# Antibody substitutions at the surface of a Burkholderiaceae N-acetyltransferase domain

The antibody Fv covered a surface of helices and loops on an N-acetyltransferase domain-containing protein from Burkholderiaceae. This surface included an aspartate-rich stretch, a helix bearing an arginine, and a loop with a phenylalanine and another aspartate. All structures and binding outcomes were computed by a model, and none was measured experimentally.

Target: MGVRDIGAFYDVRFSVRENRIHPHQVDLLDRDLVVRQIEQGGGWLCETNGETVGVCLPVFADKPFIAALFVRPAWHARHIGRELLARAVDWLRQQGARSVTLVTDPGSRADGFYQHLGWRRGELDEYGCQIVFTLDLT

Starting design: VH: EVQLQQSGPELVKPGASVKISCKTSGYTSKSYKMYWVKQSLGKSLEWIGGNDVGTGKTTYKQFFKGKATLTVDKSSSTAYMELRSLTSEDSAVYYCARSRSIYYSAMEFWGQGTSVTVSS VL: DIVMTQSQKFMSTSVGDRVSVTCKSSQNVGYQLAWYQQKPGQSPKALIYSGKNRPSGVPDHFTGSGSGTDFTLTISNVQSADLAEYFCQQYDSDPHTFGGGTKLEIK

Predicted starting complex, target first:
Amino acid sequence: MGVRDIGAFYDVRFSVRENRIHPHQVDLLDRDLVVRQIEQGGGWLCETNGETVGVCLPVFADKPFIAALFVRPAWHARHIGRELLARAVDWLRQQGARSVTLVTDPGSRADGFYQHLGWRRGELDEYGCQIVFTLDLT
Amino acid sequence: EVQLQQSGPELVKPGASVKISCKTSGYTSKSYKMYWVKQSLGKSLEWIGGNDVGTGKTTYKQFFKGKATLTVDKSSSTAYMELRSLTSEDSAVYYCARSRSIYYSAMEFWGQGTSVTVSS
Amino acid sequence: DIVMTQSQKFMSTSVGDRVSVTCKSSQNVGYQLAWYQQKPGQSPKALIYSGKNRPSGVPDHFTGSGSGTDFTLTISNVQSADLAEYFCQQYDSDPHTFGGGTKLEIK
């Protein structure tokens, strides 16, 4: 994924109704921050017939996390999300991350998805909005 | 571009208090970490503490508990540090410095510094 | 508190040279390390965050490397404008702590 893909990144992100941005998360949509994270590397997109159908963006921050994992609804159930996530997690491991976190809405499809993939389901975040999942990389 | 503008120099007597302001301007995240740093003449930088604007948490280096009070006014994007009971040892340049967002703690943006001189 | 040690307090170099400023932490801080440049009479400026990343606008002749306890700031093709003091800082745990600084003099 490169900076020129940022339009496709937003298109896929806004095509998904689940896990919409909560008010405290508006920075995840901030263009300058997204550009910074894309430029660090580790971001992946999935294309079919020239159309981007899935995106994943890891962030190597103080606490490494997955900022975005979205697949267009028409392309669900094809392992695209699992493959994108695996590649982003591998990149974070190569950067030296010892664990990875992410958050998702309780009871969403993503909630079950991450549990199936072996992520540890934790408590609600500090805003009481989303479940924190953790993957230990050690 | 993001800029941090600090209030002007302070010349004060021992025992007084000062309140230094630090205003963020430019397009940037409204949730961030704001820190304050002391630099005495010819010396290294010393972390005083910070405000996590995302969680509302305030932390202090132990030495500065009771000396400094750190606050943030989110509506005006202005952070404040109040130093109380000033002595000559508090004479220094004080910097505000902030992160890009709540996801990072590195001090990516720095104010110009505020000189505080405590003399009788 | 985590002690950050910059064993080189002064360095002298020439334009075009390559210099390395070192920093050691008393504990493993992972990649939670920044480098700052402070030119005479100026406030500090961030050069590196997360051990190796450059903020926007920082020239690419500044390179951060290392992790854990041993960190290096490399300045390639030194310019006269690189005359400054350089500080490392860990932000892995409170209180965040700075190194003592390394003053780079340009001949």
């Amino acid at each position: 994924m490169g900076v020129r893909d940022i339009g496709a990144f937003y298109d896929v992100r806004f095509s998904v109704r689940e896990n919409r941005i909560h008010p405290h998360q508006v920075d995840l949509l901030d263009r300058d921050l997204v550009v910074r994270q894309i430029e660090q590397g580790g971001g992946w997109l999935c294309e079919t017939n020239g159309e981007t159908v899935g995106v994943c963006l890891p962030v190597f921050a103080d606490k490494p996390f997955i900022a975005a994992l979205f697949v267009r609804p028409a392309w669900h159930a094809r392992h695209i999300g699992r493959e994108l996530l695996a590649r982003a997690v591998d990149w974070l491991r190569q950067q030296g991350a010892r664990s990875v976190t992410l958050v998702t809405d309780p009871g969403s499809r993503a909630d079950g998805f991450y549990q199936h993939l072996g992520w540890r389901r934790g408590e609600l975040d500090e805003y009481g909005c989303q479940i924190v999942f953790t993957l230990d990389l050690t | 571009e993001v800029q941090l503008q600090q209030s002007g120099p302070e010349l004060v007597k021992p025992g007084a208090s000062v309140k230094i302001s630090c205003k963020t301007s430019g397009y940037t995240s409204k949730s961030y970490k704001m820190y304050w740093v002391k630099q005495s003449l010819g010396k290294s930088l010393e972390w005083i503490g910070g405000n996590d604007v995302g969680t509302g948490k305030t932390t202090y280096k132990q030495f500065f508990k009771g000396k400094a009070t750190l606050t943030v006014d989110k509506s005006s994007s202005t952070a404040y540090m109040e130093l109380r009971s000033l002595t000559s040892e508090d004479s220094a340049v004080y910097y505000c410095a902030r992160s890009r967002s709540i996801y990072y703690s590195a001090m990516e943006f720095w104010g110009q510094g505020t000189s505080v001189t405590v003399s009788s | 508190d985590i002690v950050m040690t910059q064993s080189q307090k002064f360095m002298s170099t020439s334009v075009g040279d390559r210099v390395s400023v070192t920093c050691k932490s008393s504990q493993n801080v992972g990649y939670q390390l920044a480098w700052y440049q402070q030119k005479p009479g100026q406030s500090p400026k961030a050069l590196i965050y997360s051990g190796k990343n450059r903020p926007s606008g920082v020239p690419d002749h500044f390179t951060g490397s290392g992790s854990g306890t041993d960190f290096t700031l490399t300045i390639s093709n030194v310019q006269s404008a690189d005359l400054a003091e350089y500080f490392c800082q860990q932000y892995d745990s409170d209180p965040h702590t700075f190194g003592g600084g390394t003053k780079l003099e340009i001949k």

Numbering is sequential along each chain rather than by an antibody convention. Antibody residues are labelled heavy-chain or light-chain, and unlabelled residues belong to the target.

Initially, CDR-H1 met Asp27 and Asp30, while CDR-H3 reached from Arg36 to Asp62. The light chain also contacted Arg36 and Asp62, along with Phe60 and Gln95. Each round was compared with the parent sequence, the best design up to that point.

## 1. Heavy-chain Y104D

Heavy-chain Y104D, in CDR-H3, was predicted to bind about as well as the starting design. Both side chains packed against Ala61, but the aspartate brought a negative charge close to Asp62, and heavy-chain Tyr103 lost its contact with Leu28. The substitution was not retained.

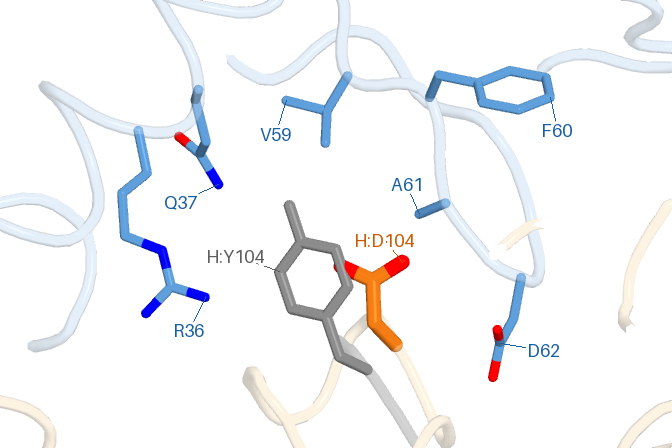
Heavy-chain Y104D, with the old side chain gray, the new one orange, and target residues including Arg36, Ala61 and Asp62 blue. Only one of the repeated predictions is pictured each time, with dashes for its possible hydrogen bonds; only those that persist from model to model count as bonds in the text.

## 2. Light-chain Y31F

Light-chain Y31F, in CDR-L1, was predicted to bind worse and was discarded. The tyrosine had rested against Phe60 and Gly96, whereas the variant could not be placed reliably on the target. Phenylalanine lacks only the hydroxyl, suggesting a role for that group which the starting contacts did not reveal.

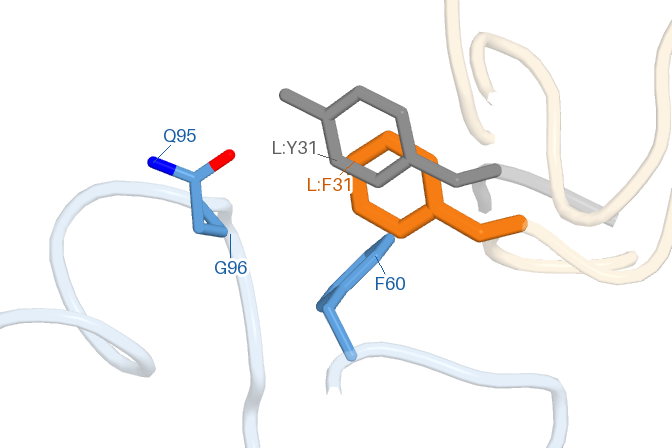
Light-chain Y31F with target Phe60, Gln95 and Gly96.

## 3. Light-chain N53K

With light-chain N53K, in CDR-L2, the antibody was less likely to bind, by the model. The asparagine had only grazed Gln40, and the variant's position on the target was uncertain. A charged amine may have been poorly suited to the neighborhood of Gln40 and Trp91. The parent sequence was kept.

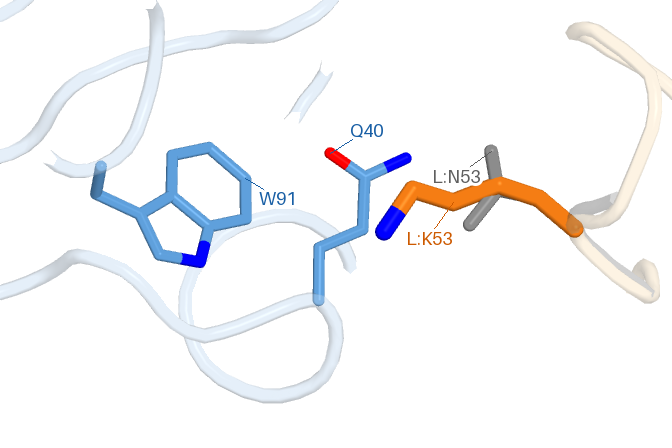
Light-chain N53K, overlaid on the earlier design's pose, with target Gln40 and Trp91.

## 4. Heavy-chain R100G

Heavy-chain R100G, in CDR-H3, led to worse predicted binding and was dropped. The arginine had packed against Arg36 despite their like charges, and with glycine the model found no dependable binding arrangement. Losing that packing, or making the loop more flexible, probably outweighed any relief from repulsion.

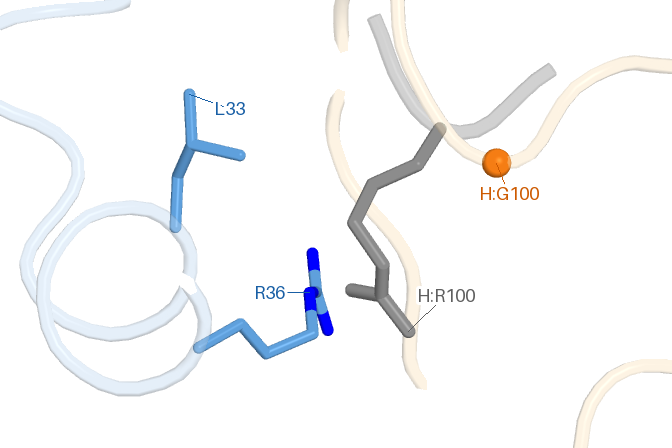
Heavy-chain R100G with target Leu33 and Arg36.

## 5. Light-chain Q32N

Light-chain Q32N, in CDR-L1, was predicted to bind better and became the parent sequence. The glutamine had packed against Asp62 and hydrogen-bonded to its backbone, while the shorter asparagine hardly reached it. These reduced contacts did not explain the gain.

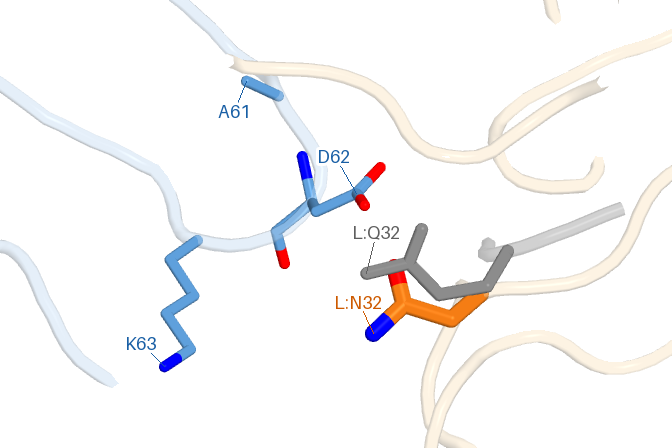
Light-chain Q32N with target Ala61, Asp62 and Lys63.

## 6. Light-chain N53F

Light-chain N53F made binding more likely, by the model, and was carried forward. Where asparagine had just brushed Phe60, the new ring packed against both Phe60 and Gln40. Light-chain Tyr49 gained a hydrogen bond to Gln40 as heavy-chain Tyr104 lost one. Light-chain Lys52 also settled against Gln95, and heavy-chain Lys33 regained a salt bridge with Asp62.

A large, uncharged ring apparently covered this partly aromatic patch better than either asparagine or lysine.

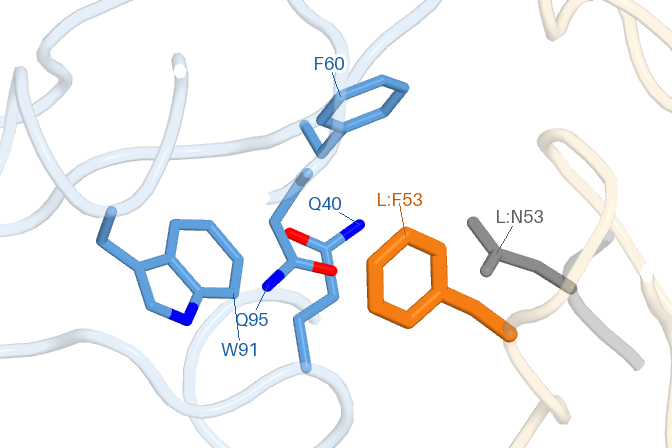
Light-chain N53F with target Gln40, Phe60, Trp91 and Gln95.

## 7. Light-chain S56A

Predicted binding was essentially unchanged by light-chain S56A, in CDR-L2. Neither serine nor alanine made a persistent contact with the target, so the hydroxyl probably contributed little. The serine was kept.

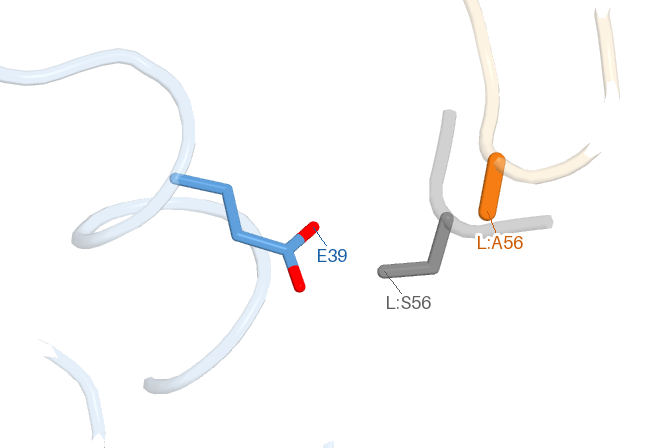
Light-chain S56A with target Glu39.

## 8. Light-chain F53Y

Light-chain F53Y was about as likely to bind as the parent sequence, by the model. Tyrosine preserved the packing against Gln40 and Phe60 and added a hydrogen bond to Gln95. The ring therefore appeared to be the useful feature, with the new bond perhaps only replacing one to water. Phenylalanine remained in place.

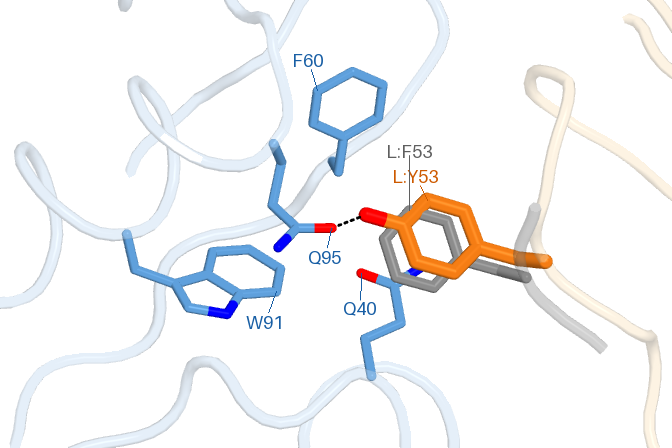
Light-chain F53Y with target Gln40, Phe60, Trp91 and Gln95.

## 9. Heavy-chain I102V

Heavy-chain I102V, in CDR-H3, was predicted to bind neither better nor worse. Isoleucine had made marginal contact with Tyr127, and the smaller valine had no consistent partner. Little packing seemed to be at stake, and the parent sequence stood.

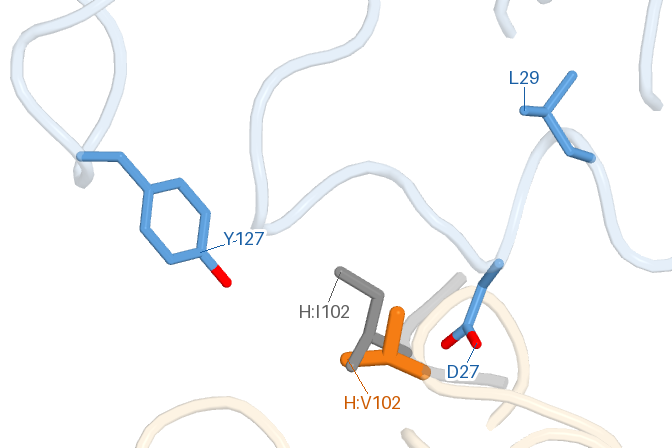
Heavy-chain I102V with target Asp27, Leu29 and Tyr127.

## 10. Heavy-chain R100F

The heavy-chain R100F variant was predicted to bind better and replaced the parent sequence. In the parent, the arginine had formed a salt bridge with Asp32 but lay against the like-charged Arg36. Phenylalanine gave up that bridge and packed along Asp32, Leu33 and Arg36. In CDR-H1, heavy-chain Tyr27 gained packing on Asp30, heavy-chain Ser29 packed against Asp27, and heavy-chain Lys30 formed a backbone hydrogen bond to Asp27.

Glycine had also removed the charge, so the benefit probably depended on keeping a bulky side chain against the helix.

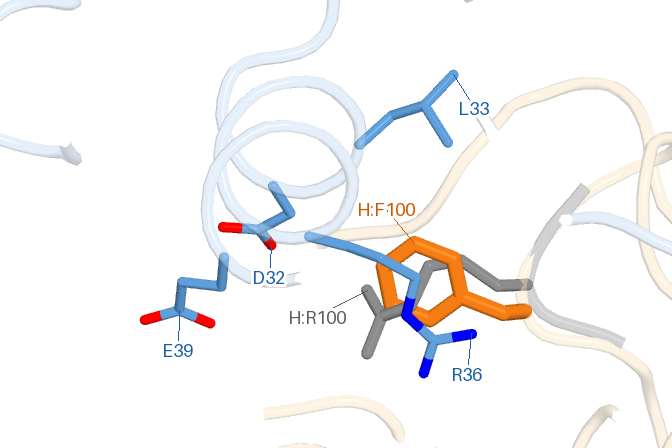
Heavy-chain R100F with target Asp32, Leu33, Arg36 and Glu39.

## 11. Heavy-chain S29R

Heavy-chain S29R, in CDR-H1, left predicted binding about the same and was not adopted. Serine had packed against Asp27 and hydrogen-bonded to Asp30. Arginine lay against Asp27 and Leu33 and formed salt bridges with Asp30 and Asp32, while heavy-chain Tyr27 lost its packing on Asp30. That loss, and the cost of stripping water from charged groups, may have offset the new pairings.

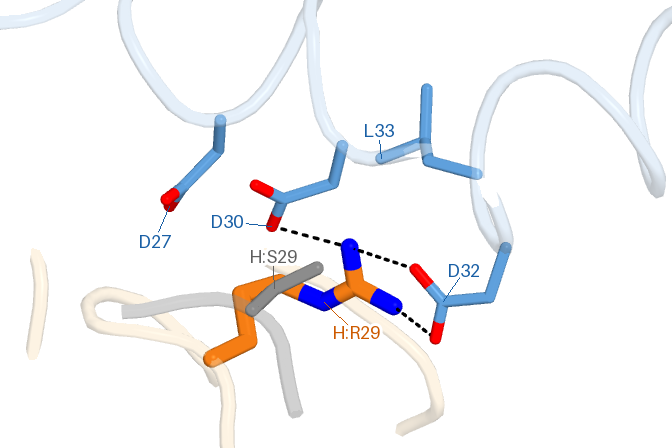
Heavy-chain S29R with target Asp27, Asp30, Asp32 and Leu33.

## 12. Heavy-chain Y104R

Heavy-chain Y104R was predicted to bind far worse and was rejected. The tyrosine had packed against Arg36 and Ala61, whereas arginine lost this packing and placed a positive charge near Arg36. Packing was also lost between heavy-chain Phe100 and Asp32, heavy-chain Tyr103 and Leu33, and light-chain Tyr49 and Arg36. Since aspartate had been tolerated here, repulsion from Arg36 was a more plausible cause than removal of the ring alone.

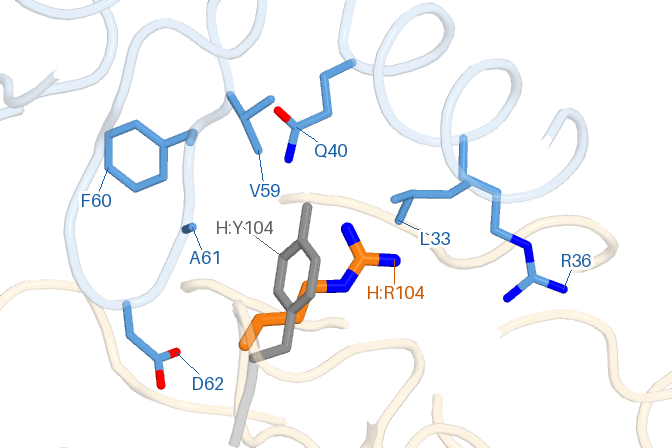
Heavy-chain Y104R with target residues including Leu33, Arg36, Ala61 and Asp62.

## 13. Light-chain Y91L

By the model, light-chain Y91L, in CDR-L3, made binding no more or less likely. Tyrosine had packed against Asp62, and leucine held no lasting contact with the target. This packing appeared dispensable, perhaps because other residues still engaged Asp62. The tyrosine was retained.

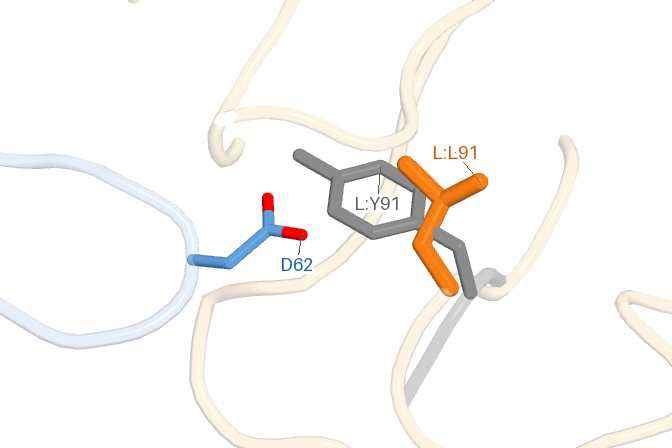
Light-chain Y91L with target Asp62.

## 14. Heavy-chain S101R

Heavy-chain S101R, in CDR-H3, was predicted to bind much like the parent sequence and was set aside. Serine had scarcely reached Leu33. Arginine packed against Asp27 and Leu33 and formed salt bridges with Asp30 and Asp32, but heavy-chain Ser29 lost its packing on Asp27. As in round 11, adding an arginine at this acidic patch brought no clear advantage.

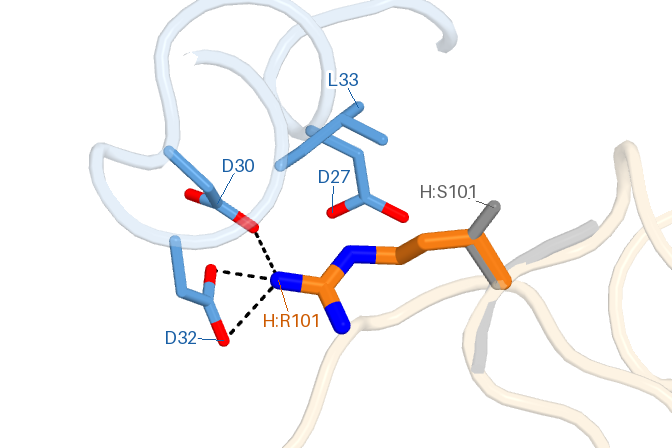
Heavy-chain S101R with target Asp27, Asp30, Asp32 and Leu33.

## 15. Light-chain P55V

Light-chain P55V, in CDR-L2, had no appreciable effect on predicted binding. Valine lost the proline's glancing contact with Arg36, and heavy-chain Ser29 no longer packed against Asp27. Both contacts seemed minor, and the parent sequence was unchanged.

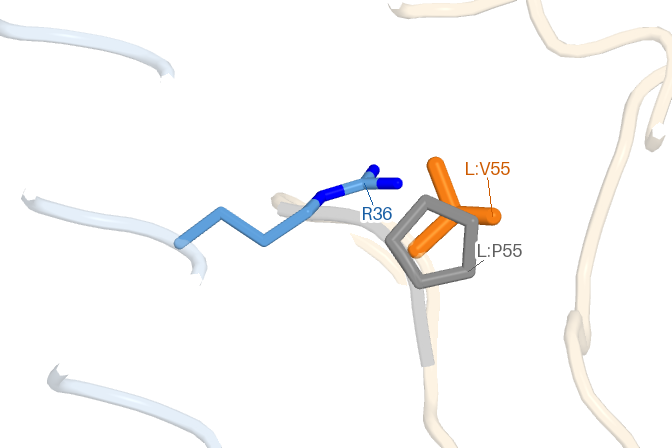
Light-chain P55V with target Arg36.

## 16. Heavy-chain S29R, S31N and Y104D with light-chain N32L

Together, heavy-chain S29R, S31N and Y104D and light-chain N32L were predicted to bind better, and all were retained. Heavy-chain Arg29 exchanged the serine's hydrogen bond to Asp30 for a salt bridge and extended its packing from Asp27 to Asp30 and Leu33. Heavy-chain Asn31 kept the existing backbone hydrogen bond to Asp27. Heavy-chain Asp104 replaced packing on Arg36 with a salt bridge and still touched Ala61, although it lay near the like-charged Asp62. Light-chain Leu32 packed against Asp62, which asparagine had hardly reached.

Elsewhere, heavy-chain Thr28 gained a hydrogen bond to Asp30, and heavy-chain Tyr27 lost its packing there. Light-chain Tyr31 and Lys52 lost hydrogen bonds to the Gln95 backbone, with the tyrosine bonding instead to the backbone of Ala61 and Asp62.

No single substitution could be credited. Heavy-chain S29R and Y104D had each been neutral alone in earlier parents, and the others had not been tried separately.

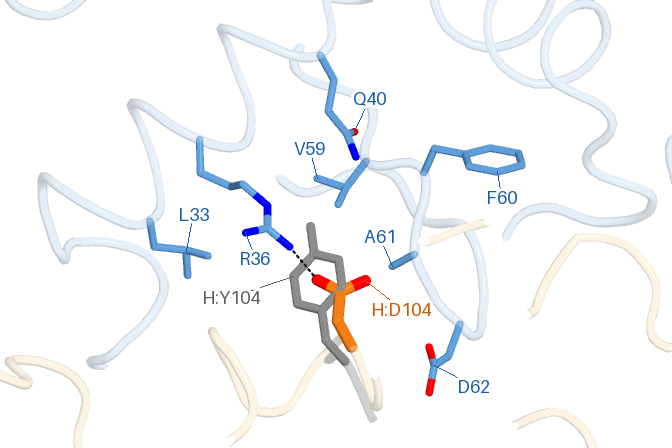
Heavy-chain Y104D with target residues including Arg36, Phe60, Ala61 and Asp62.

## Final design and target preferences

Round 16 gave the best design, which had a confidently modelled interface and was predicted to bind far better than the start. It carried heavy-chain S29R, S31N, R100F and Y104D and light-chain Q32L and N53F.

Final design: VH: EVQLQQSGPELVKPGASVKISCKTSGYTRKNYKMYWVKQSLGKSLEWIGGNDVGTGKTTYKQFFKGKATLTVDKSSSTAYMELRSLTSEDSAVYYCARSFSIYDSAMEFWGQGTSVTVSS VL: DIVMTQSQKFMSTSVGDRVSVTCKSSQNVGYLLAWYQQKPGQSPKALIYSGKFRPSGVPDHFTGSGSGTDFTLTISNVQSADLAEYFCQQYDSDPHTFGGGTKLEIK

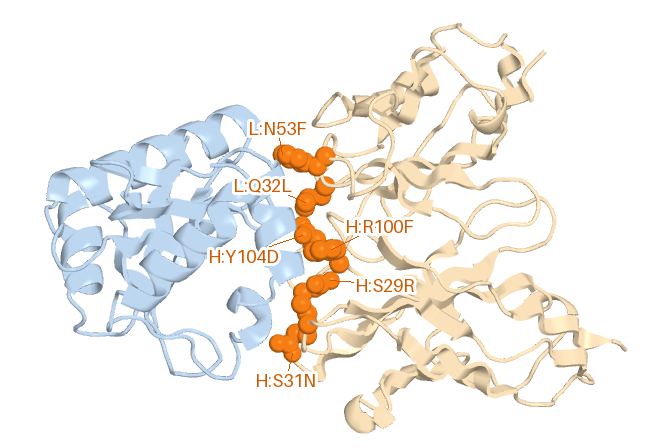
The whole final complex, with the target pale blue, the antibody pale orange, and side chains that differ from the start shown as orange spheres.

The predictions favored aromatic rings at heavy-chain position 100, against Leu33 and Arg36, and at light-chain position 53, against Gln40, Phe60 and Trp91. Tyrosine was preferred to phenylalanine at light-chain position 31. Asparagine was preferred to glutamine at light-chain position 32, where leucine was supported only in combination.

Arg36 and Asp62 anchored the modelled interface. Arg36 accepted acidic partners at heavy-chain positions 104 and 108, along with light-chain Tyr49. Asp62 paired with heavy-chain Lys33 and hydrogen-bonded to heavy-chain Tyr103 and Ser105, although these residues were never varied.

The predictions disfavored arginine at heavy-chain position 104 most strongly, and also glycine at heavy-chain position 100 and lysine at light-chain position 53. Added salt bridges to Asp30 and Asp32 were tolerated but gave no gain alone. Overall, the model favored uncharged aromatic packing and keeping positive charge away from Arg36.